Changing a minibinder against a MORN repeat variant

The target is a MORN repeat variant from Nocardiopsaceae: MKRVEDTELEYDDYVAFYNGEVYTGEAVELGRNGEVIALTTYERGFEHGPSLEWYPGGQLREEGRVDMSRGAVGVWKTWHKDGTLAAERTFDDHGRMVSDREWDADGNVVKDKEYSPPR

The starting binder is: SRLRAAVRRLLRRYAREINQELDDGGRFSPVEVYRIAYSGDLPAPVALLRRLAEAYPDFRDEEVDEVLAAA

Backbone model:
Amino acid sequence: MKRVEDTELEYDDYVAFYNGEVYTGEAVELGRNGEVIALTTYERGFEHGPSLEWYPGGQLREEGRVDMSRGAVGVWKTWHKDGTLAAERTFDDHGRMVSDREWDADGNVVKDKEYSPPR
Amino acid sequence: SRLRAAVRRLLRRYAREINQELDDGGRFSPVEVYRIAYSGDLPAPVALLRRLAEAYPDFRDEEVDEVLAAA
């Protein structure tokens, strides 16, 4: 899969282009030390597929998937800087959050909610 | 630019964290936040980030402050 730095993409009416062509592939953002801190996947110019973010230093901060028509879908996870799980959020097939469970750095549940999707 | 990319990333993050505000008479639409994050200009995304940071201080961290200061 093609990979470019996000700064090489241009956006016109919400569509991503690379060198004037509608972009399919990965786009990364680099941190101060040249490390990848974010990875976004595009299909035919729209965000679609894996989405990842890292803390400086390389620890995974957030992971999930995006659907171009719906936004976030499926299970999204976040981690604290020490690598312990911080959140699990579940999105339905329409990009709506249906659950949110969160933990503090000691592993205690600090939020545990289920939502009714909008009509 | 690096600033535009950072603003987009932070807006996308807010959209995932506030997704349930729509049913509670919410102040922001996650779908609209995503749309503005990918707009072709910078002033509108920056303005939205300021509004979100003010509305949801629990999600406002040092990175949000640094990005807003740079804008």

All structures and binding outcomes here are computed predictions, not measurements.

Round 1 tries R35->M + Y38->R in the binder's second helix. This variant's predicted engagement with the target intensifies. R35 only grazes the target's Y14, whereas methionine settles against that ring. Y38 lies against the target's Y11, Y14 and Y42 and hydrogen bonds to Y42 and E47; arginine instead rests on Y14 and F46 and forms a salt bridge with E47. Long, flexible side chains plausibly suit this aromatic patch with its acidic edge, though the credit cannot be divided. Both changes enter the working design, the best so far and the basis of each new round.

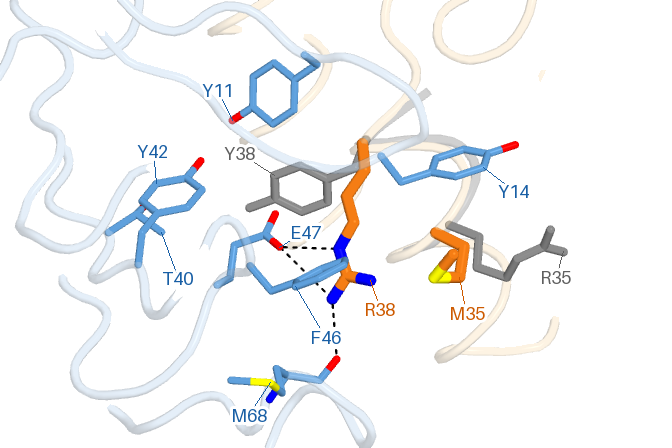
Y38->R and R35->M near the target's Y14, F46 and E47, with old side chains gray, new ones orange and target residues blue. In every panel, a dashed line is a polar contact in that particular model; the text goes by what most predictions agree on, which may be fewer bonds.

Round 2 tests E21->W + R38->M. With these included, the binder is predicted to fall far short of the working design. Loop residue E21 has no steady contact to lose, while methionine at 38 cannot pair with the target's E47. The variant cannot be placed reliably, so the cause stays uncertain, and both changes are dropped.

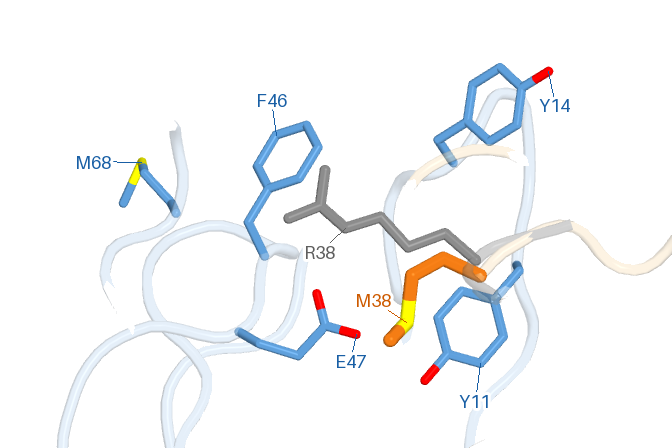
R38->M, overlaid on the earlier pose, near the target's Y14, F46 and E47.

Round 3 introduces R12->F in the first helix, and the modelled interaction weakens. Arginine hydrogen bonds to the target's T40 and Y42 and pairs with E47. Phenylalanine merely leans on E47, suggesting that this spot needs polar groups as well as bulk. R12 stays.

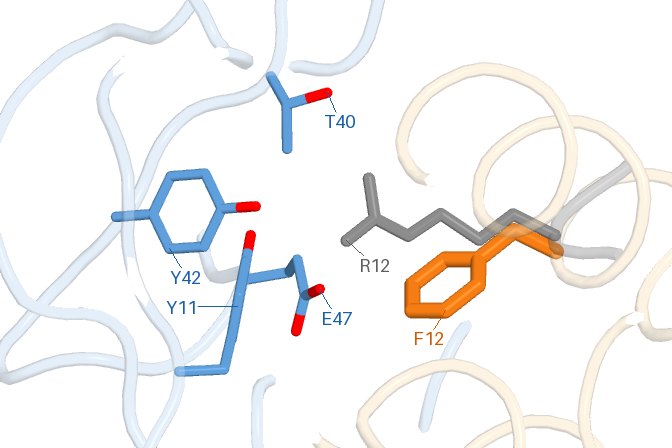
R12->F beside the target's T40, Y42 and E47.

In round 4, Q20->P appears to boost predicted binding. In the loop after the first helix, glutamine only brushes the target's Y115, while proline sits against it. Proline stacks well on aromatic rings and restricts the backbone, and either property may help. Elsewhere, the binder's Y34 gains contact with the target's E47 and V66, and R38 hydrogen bonds to the backbone of Y14. P20 joins the working design.

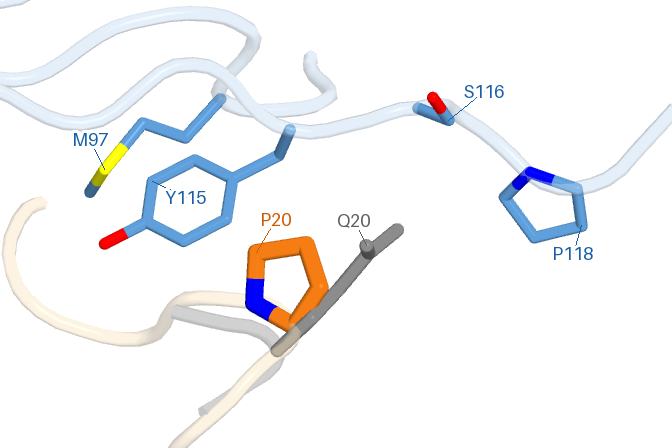
Q20->P near the target's M97 and Y115.

Round 5 brings R16->V + E17->R + N19->D + Y34->R, producing a predicted gain in binding. At the end of the first helix, valine gives up R16's salt bridges with the target's E53 and E62 and nestles against W76 and F91. R17, replacing a glutamate that hardly engaged, takes over the pairing with E62, despite the target's positive R89 nearby.

In the loop, D19 keeps asparagine's contact with the target's Y115, adding a hydrogen bond to it and a salt bridge with K111. R34 stays against V66 and pairs with E47, which the binder's R12 ceases to do. The set seems to match side chains better to their surroundings, though no single member can claim the gain. All four are carried forward.

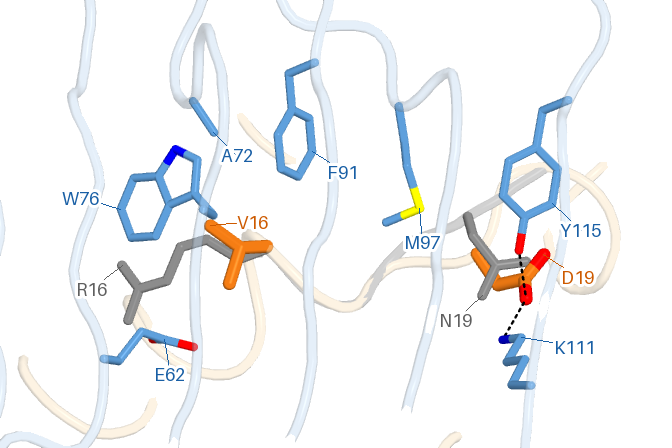
R16->V and N19->D near the target's W76, F91, K111 and Y115.

Round 6 combines R13->L + E21->P + R38->E + E63->D, and the expectation is much weaker binding. The changes remove the partners of the target's E53 and K113, held by R13 and now E21, and put a negative charge near E47. They also shorten E63, in the fourth helix, which sits near the like-charged E53. Poorer charge matching is a reasonable suspect, but no trustworthy pose emerges to confirm it. The set is discarded.

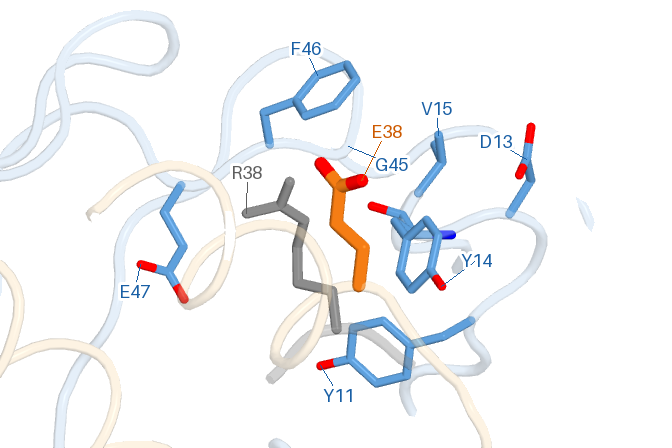
R38->E, overlaid on the earlier pose, near the target's Y14, F46 and E47.

Round 7 tries E21->L + R38->W, and predicted engagement fades sharply. Leucine keeps the loop's contact with the target's Y115 but loses the salt bridge with K113. Tryptophan touches Y11 and E47 and hydrogen bonds to Y42, yet abandons arginine's hold on Y14 and F46. Either loss could matter, and neither change is kept.

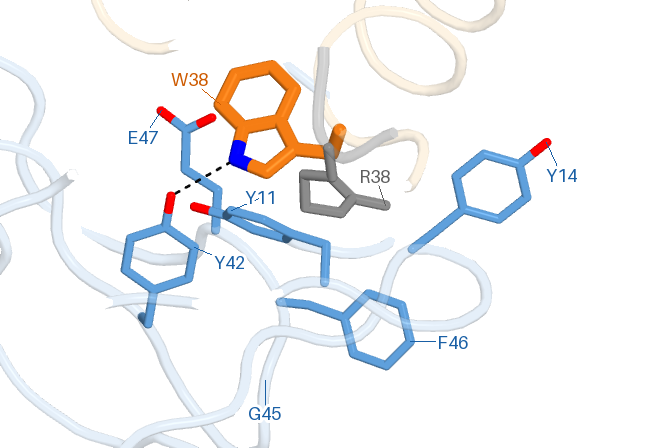
R38->W among the target's Y11, Y14, Y42 and E47.

Round 8 tests A5->R + P20->Y + R34->Y + R38->Y. Carrying these, the binder is expected to underperform the working design badly. Larger side chains replace A5, which lies against the target's D6 and E29, and P20, against M97 and Y115. Two positive charges near E47 also disappear. Crowding or lost attraction could be responsible, but the modelled placement is too uncertain to tell. The working design stands.

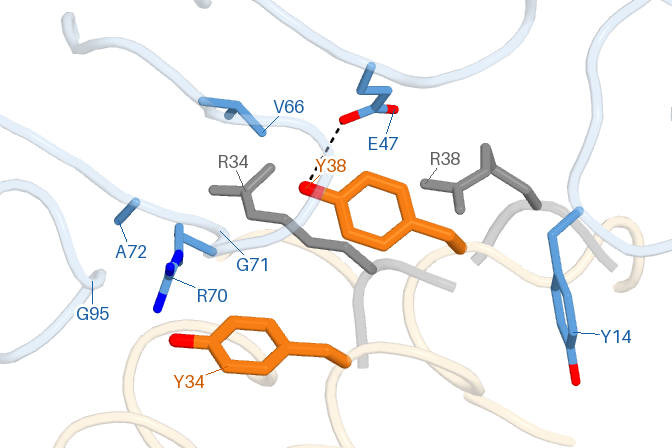
R38->Y and R34->Y near the target's Y14, E47, V66 and G71.

Round 9 introduces D61->E + E63->L, and the computed interaction weakens. The binder's loop residue D61 pairs with the target's R61, but the longer glutamate finds no steady partner; the binder's E62 takes up that bridge instead. Leucine removes a like charge near the target's E53 without making a lasting contact, and R17 loses its bridge to the target's E62. Preserving a charge may not suffice when its reach changes. Both changes are dropped.

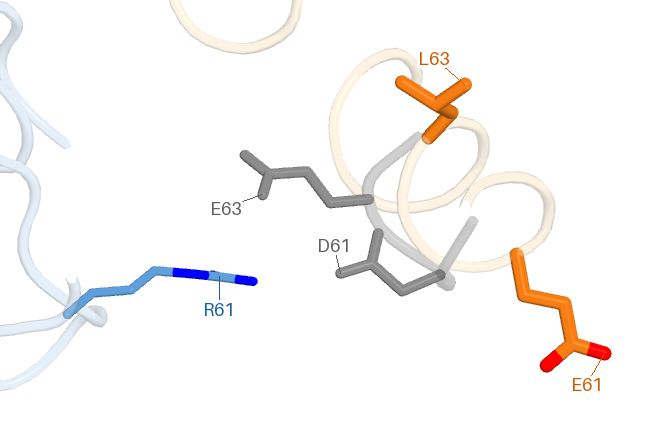
D61->E and E63->L with the target's R61.

In round 10, R9->K + P20->Q + I36->V + F59->Y appears to compromise predicted binding severely. R9, in the first helix, bridges the target's E29 and E53, which lysine's smaller charged tip may struggle to do, and Q20 undoes the helpful proline. I36 and F59 scarcely meet the target. With no dependable pose, these explanations remain guesses, and the set is rejected.

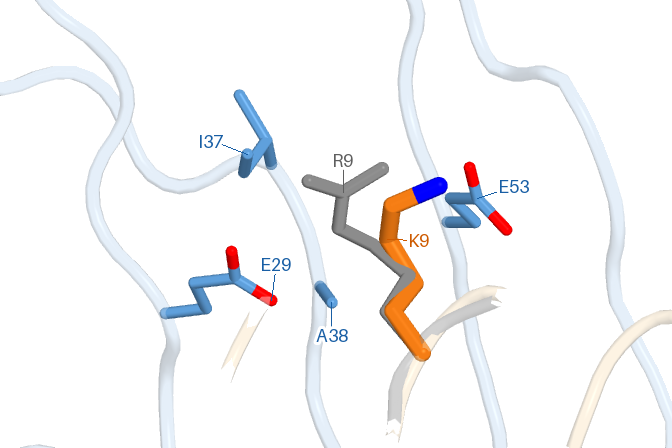
R9->K, overlaid on the earlier pose, near the target's E29, A38 and E53.

Round 11 makes R34->Y alone, producing essentially no net change in predicted binding. Tyrosine loses the salt bridge with the target's E47 but lies against E47, V66 and G71. Meanwhile the binder's R12 recovers its bonds to E47 and Y42, which may compensate. This suggests that the other changes drove round 5's gain. R34 remains.

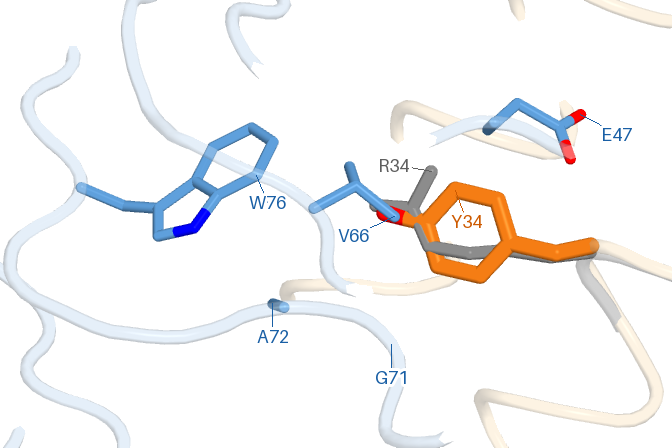
R34->Y beside the target's E47, V66 and G71.

Round 12 pairs V16->Q + P20->T, and the forecast is far weaker binding. Glutamine touches the target's A72 and W76 but loses F91, while threonine keeps Y115 but loses M97. The binder's D19 also loses its bridge to K111. Polar side chains seem a poor fit for this hydrophobic stretch, although their separate effects are unknown. V16 and P20 stay.

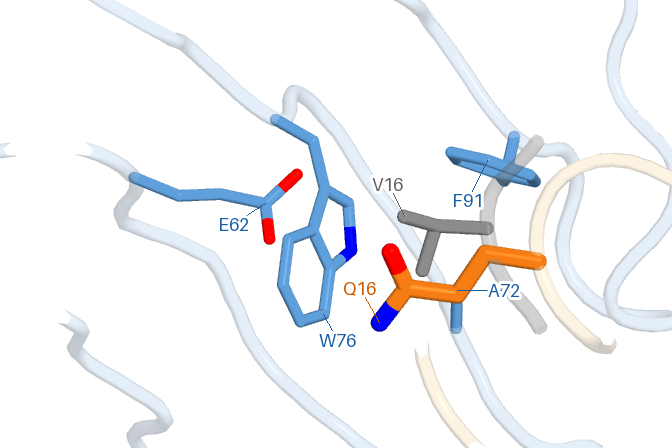
V16->Q near the target's A72, W76 and F91.

Round 13 tries R8->I + I36->Y + S39->A + E66->F, and modelled engagement falls steeply. In the first helix, isoleucine forfeits R8's salt bridge with the target's D6 and hydrogen bond to Y11. Y36 gains contact with the target's Y14, A39 retains serine's contact there, and position 66 stays unengaged. The binder shifts, with A5 and R9 no longer resting on the target's E29. Losing R8 as an anchor is a plausible cause, and nothing is kept.

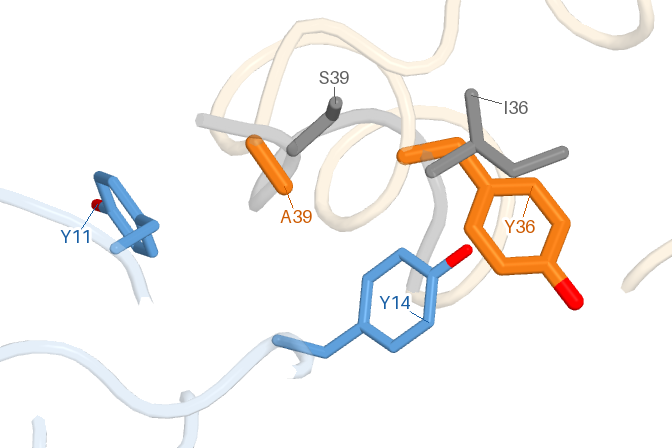
S39->A and I36->Y near the target's Y11 and Y14.

Round 14 tests R9->K + R17->I + E21->R + R34->K. With these, the binder is predicted to trail the working design by a wide margin. K9 still touches the target's E29 and E53 but bridges neither. I17 loses the pairing with E62, and K34 hardly reaches E47. R21 trades the K113 bridge for hydrogen bonds to the backbone of M97 and S116. The widespread loss of charge pairs probably outweighs those new bonds, and the set is dropped.

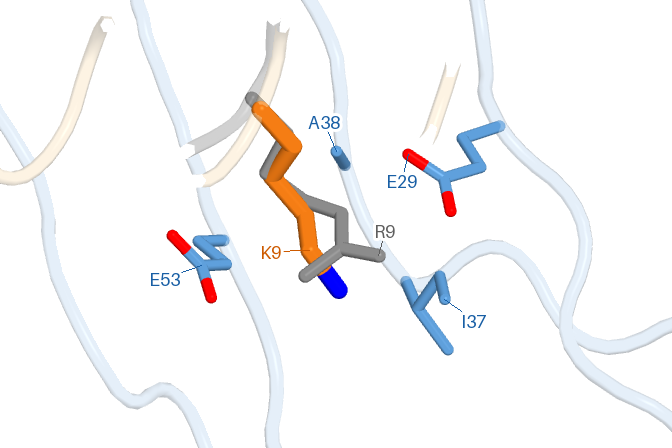
R9->K beside the target's E29, A38 and E53.

Round 15 introduces A5->R + V16->R + I18->V + R34->Y, and the predicted interaction weakens greatly. R5 touches the target's D6 and T7 but leaves E29. R16 regains its bridges to E53 and E62, while the binder's R9 loses its own to E53, perhaps through competition. Position 18 stays marginal, and Y34, neutral alone, lies against V66 and G71. The contacts do not fully explain so large a loss. None of the changes is kept.

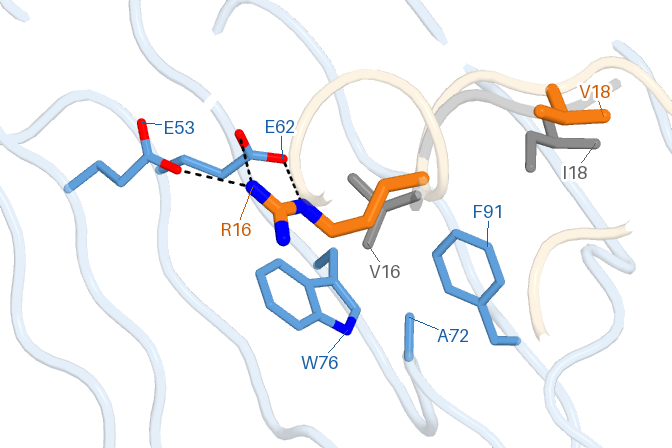
V16->R and I18->V near the target's E53, E62, W76 and F91.

In round 16, R38->Y appears to reduce predicted binding. Tyrosine meets the target's Y11, Y42 and E47, hydrogen bonding to the last, but gives up F46 and Y14, including the backbone bond. The binder's R8 and R12 also lose hydrogen bonds to Y11 and T40. Since every replacement of R38 came with a predicted loss, its reach and polar tip probably matter. R38 stays.

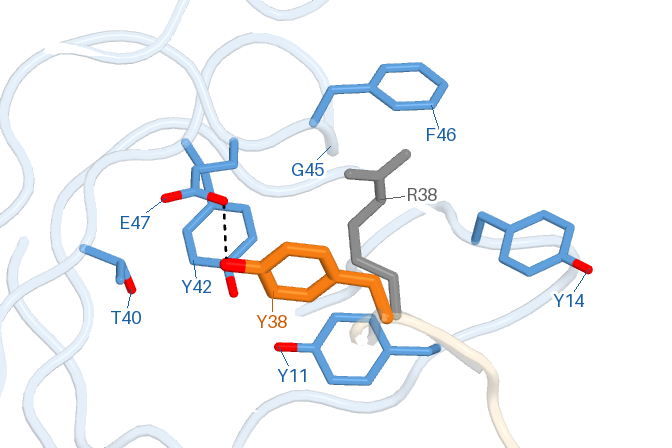
R38->Y among the target's Y11, Y14, Y42, F46 and E47.

The best design is the one from round 5, carrying R16->V + E17->R + N19->D + Q20->P + Y34->R + R35->M + Y38->R. It has a confidently modelled interface and is predicted to bind far better than the start.

Its sequence is: SRLRAAVRRLLRRYAVRIDPELDDGGRFSPVEVRMIARSGDLPAPVALLRRLAEAYPDFRDEEVDEVLAAA

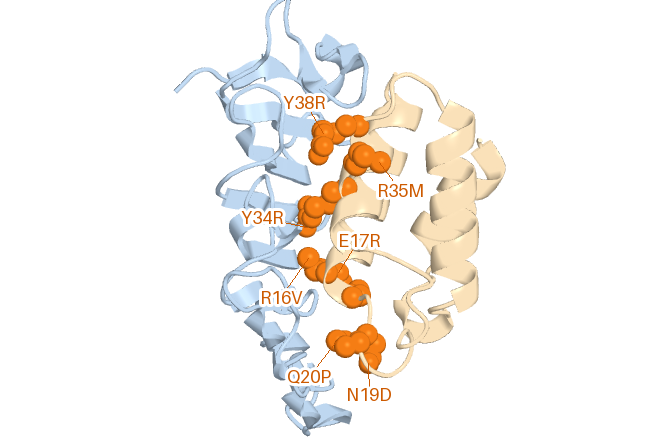
The final complex, with the target pale blue, the binder pale orange and side chains that differ from the start as orange spheres.

The predictions favor a first helix that offers arginines to the target's acidic and polar surface: R8 to D6 and Y11, R9 to E29 and E53, R12 to T40 and E47, R13 to E53, and R17 to E62. They favor compact nonpolar residues at binder positions 16 and 20, valine against the target's W76 and F91 and proline against M97 and Y115. Acidic D19, E21 and D61 suit the target's K111, K113 and R61. In the second helix, M35 and R38 cover the target's Y14, while position 34 accepts arginine or tyrosine.

The evidence is clearest for keeping R12, P20 and R38, each tested alone, and for avoiding phenylalanine at 12, glutamine at 20 and tyrosine at 38. More tentatively, because the changes came in groups, the predictions discourage bulk at 5, lysine at 9, polar residues at 16, and stripping charges from established salt bridges.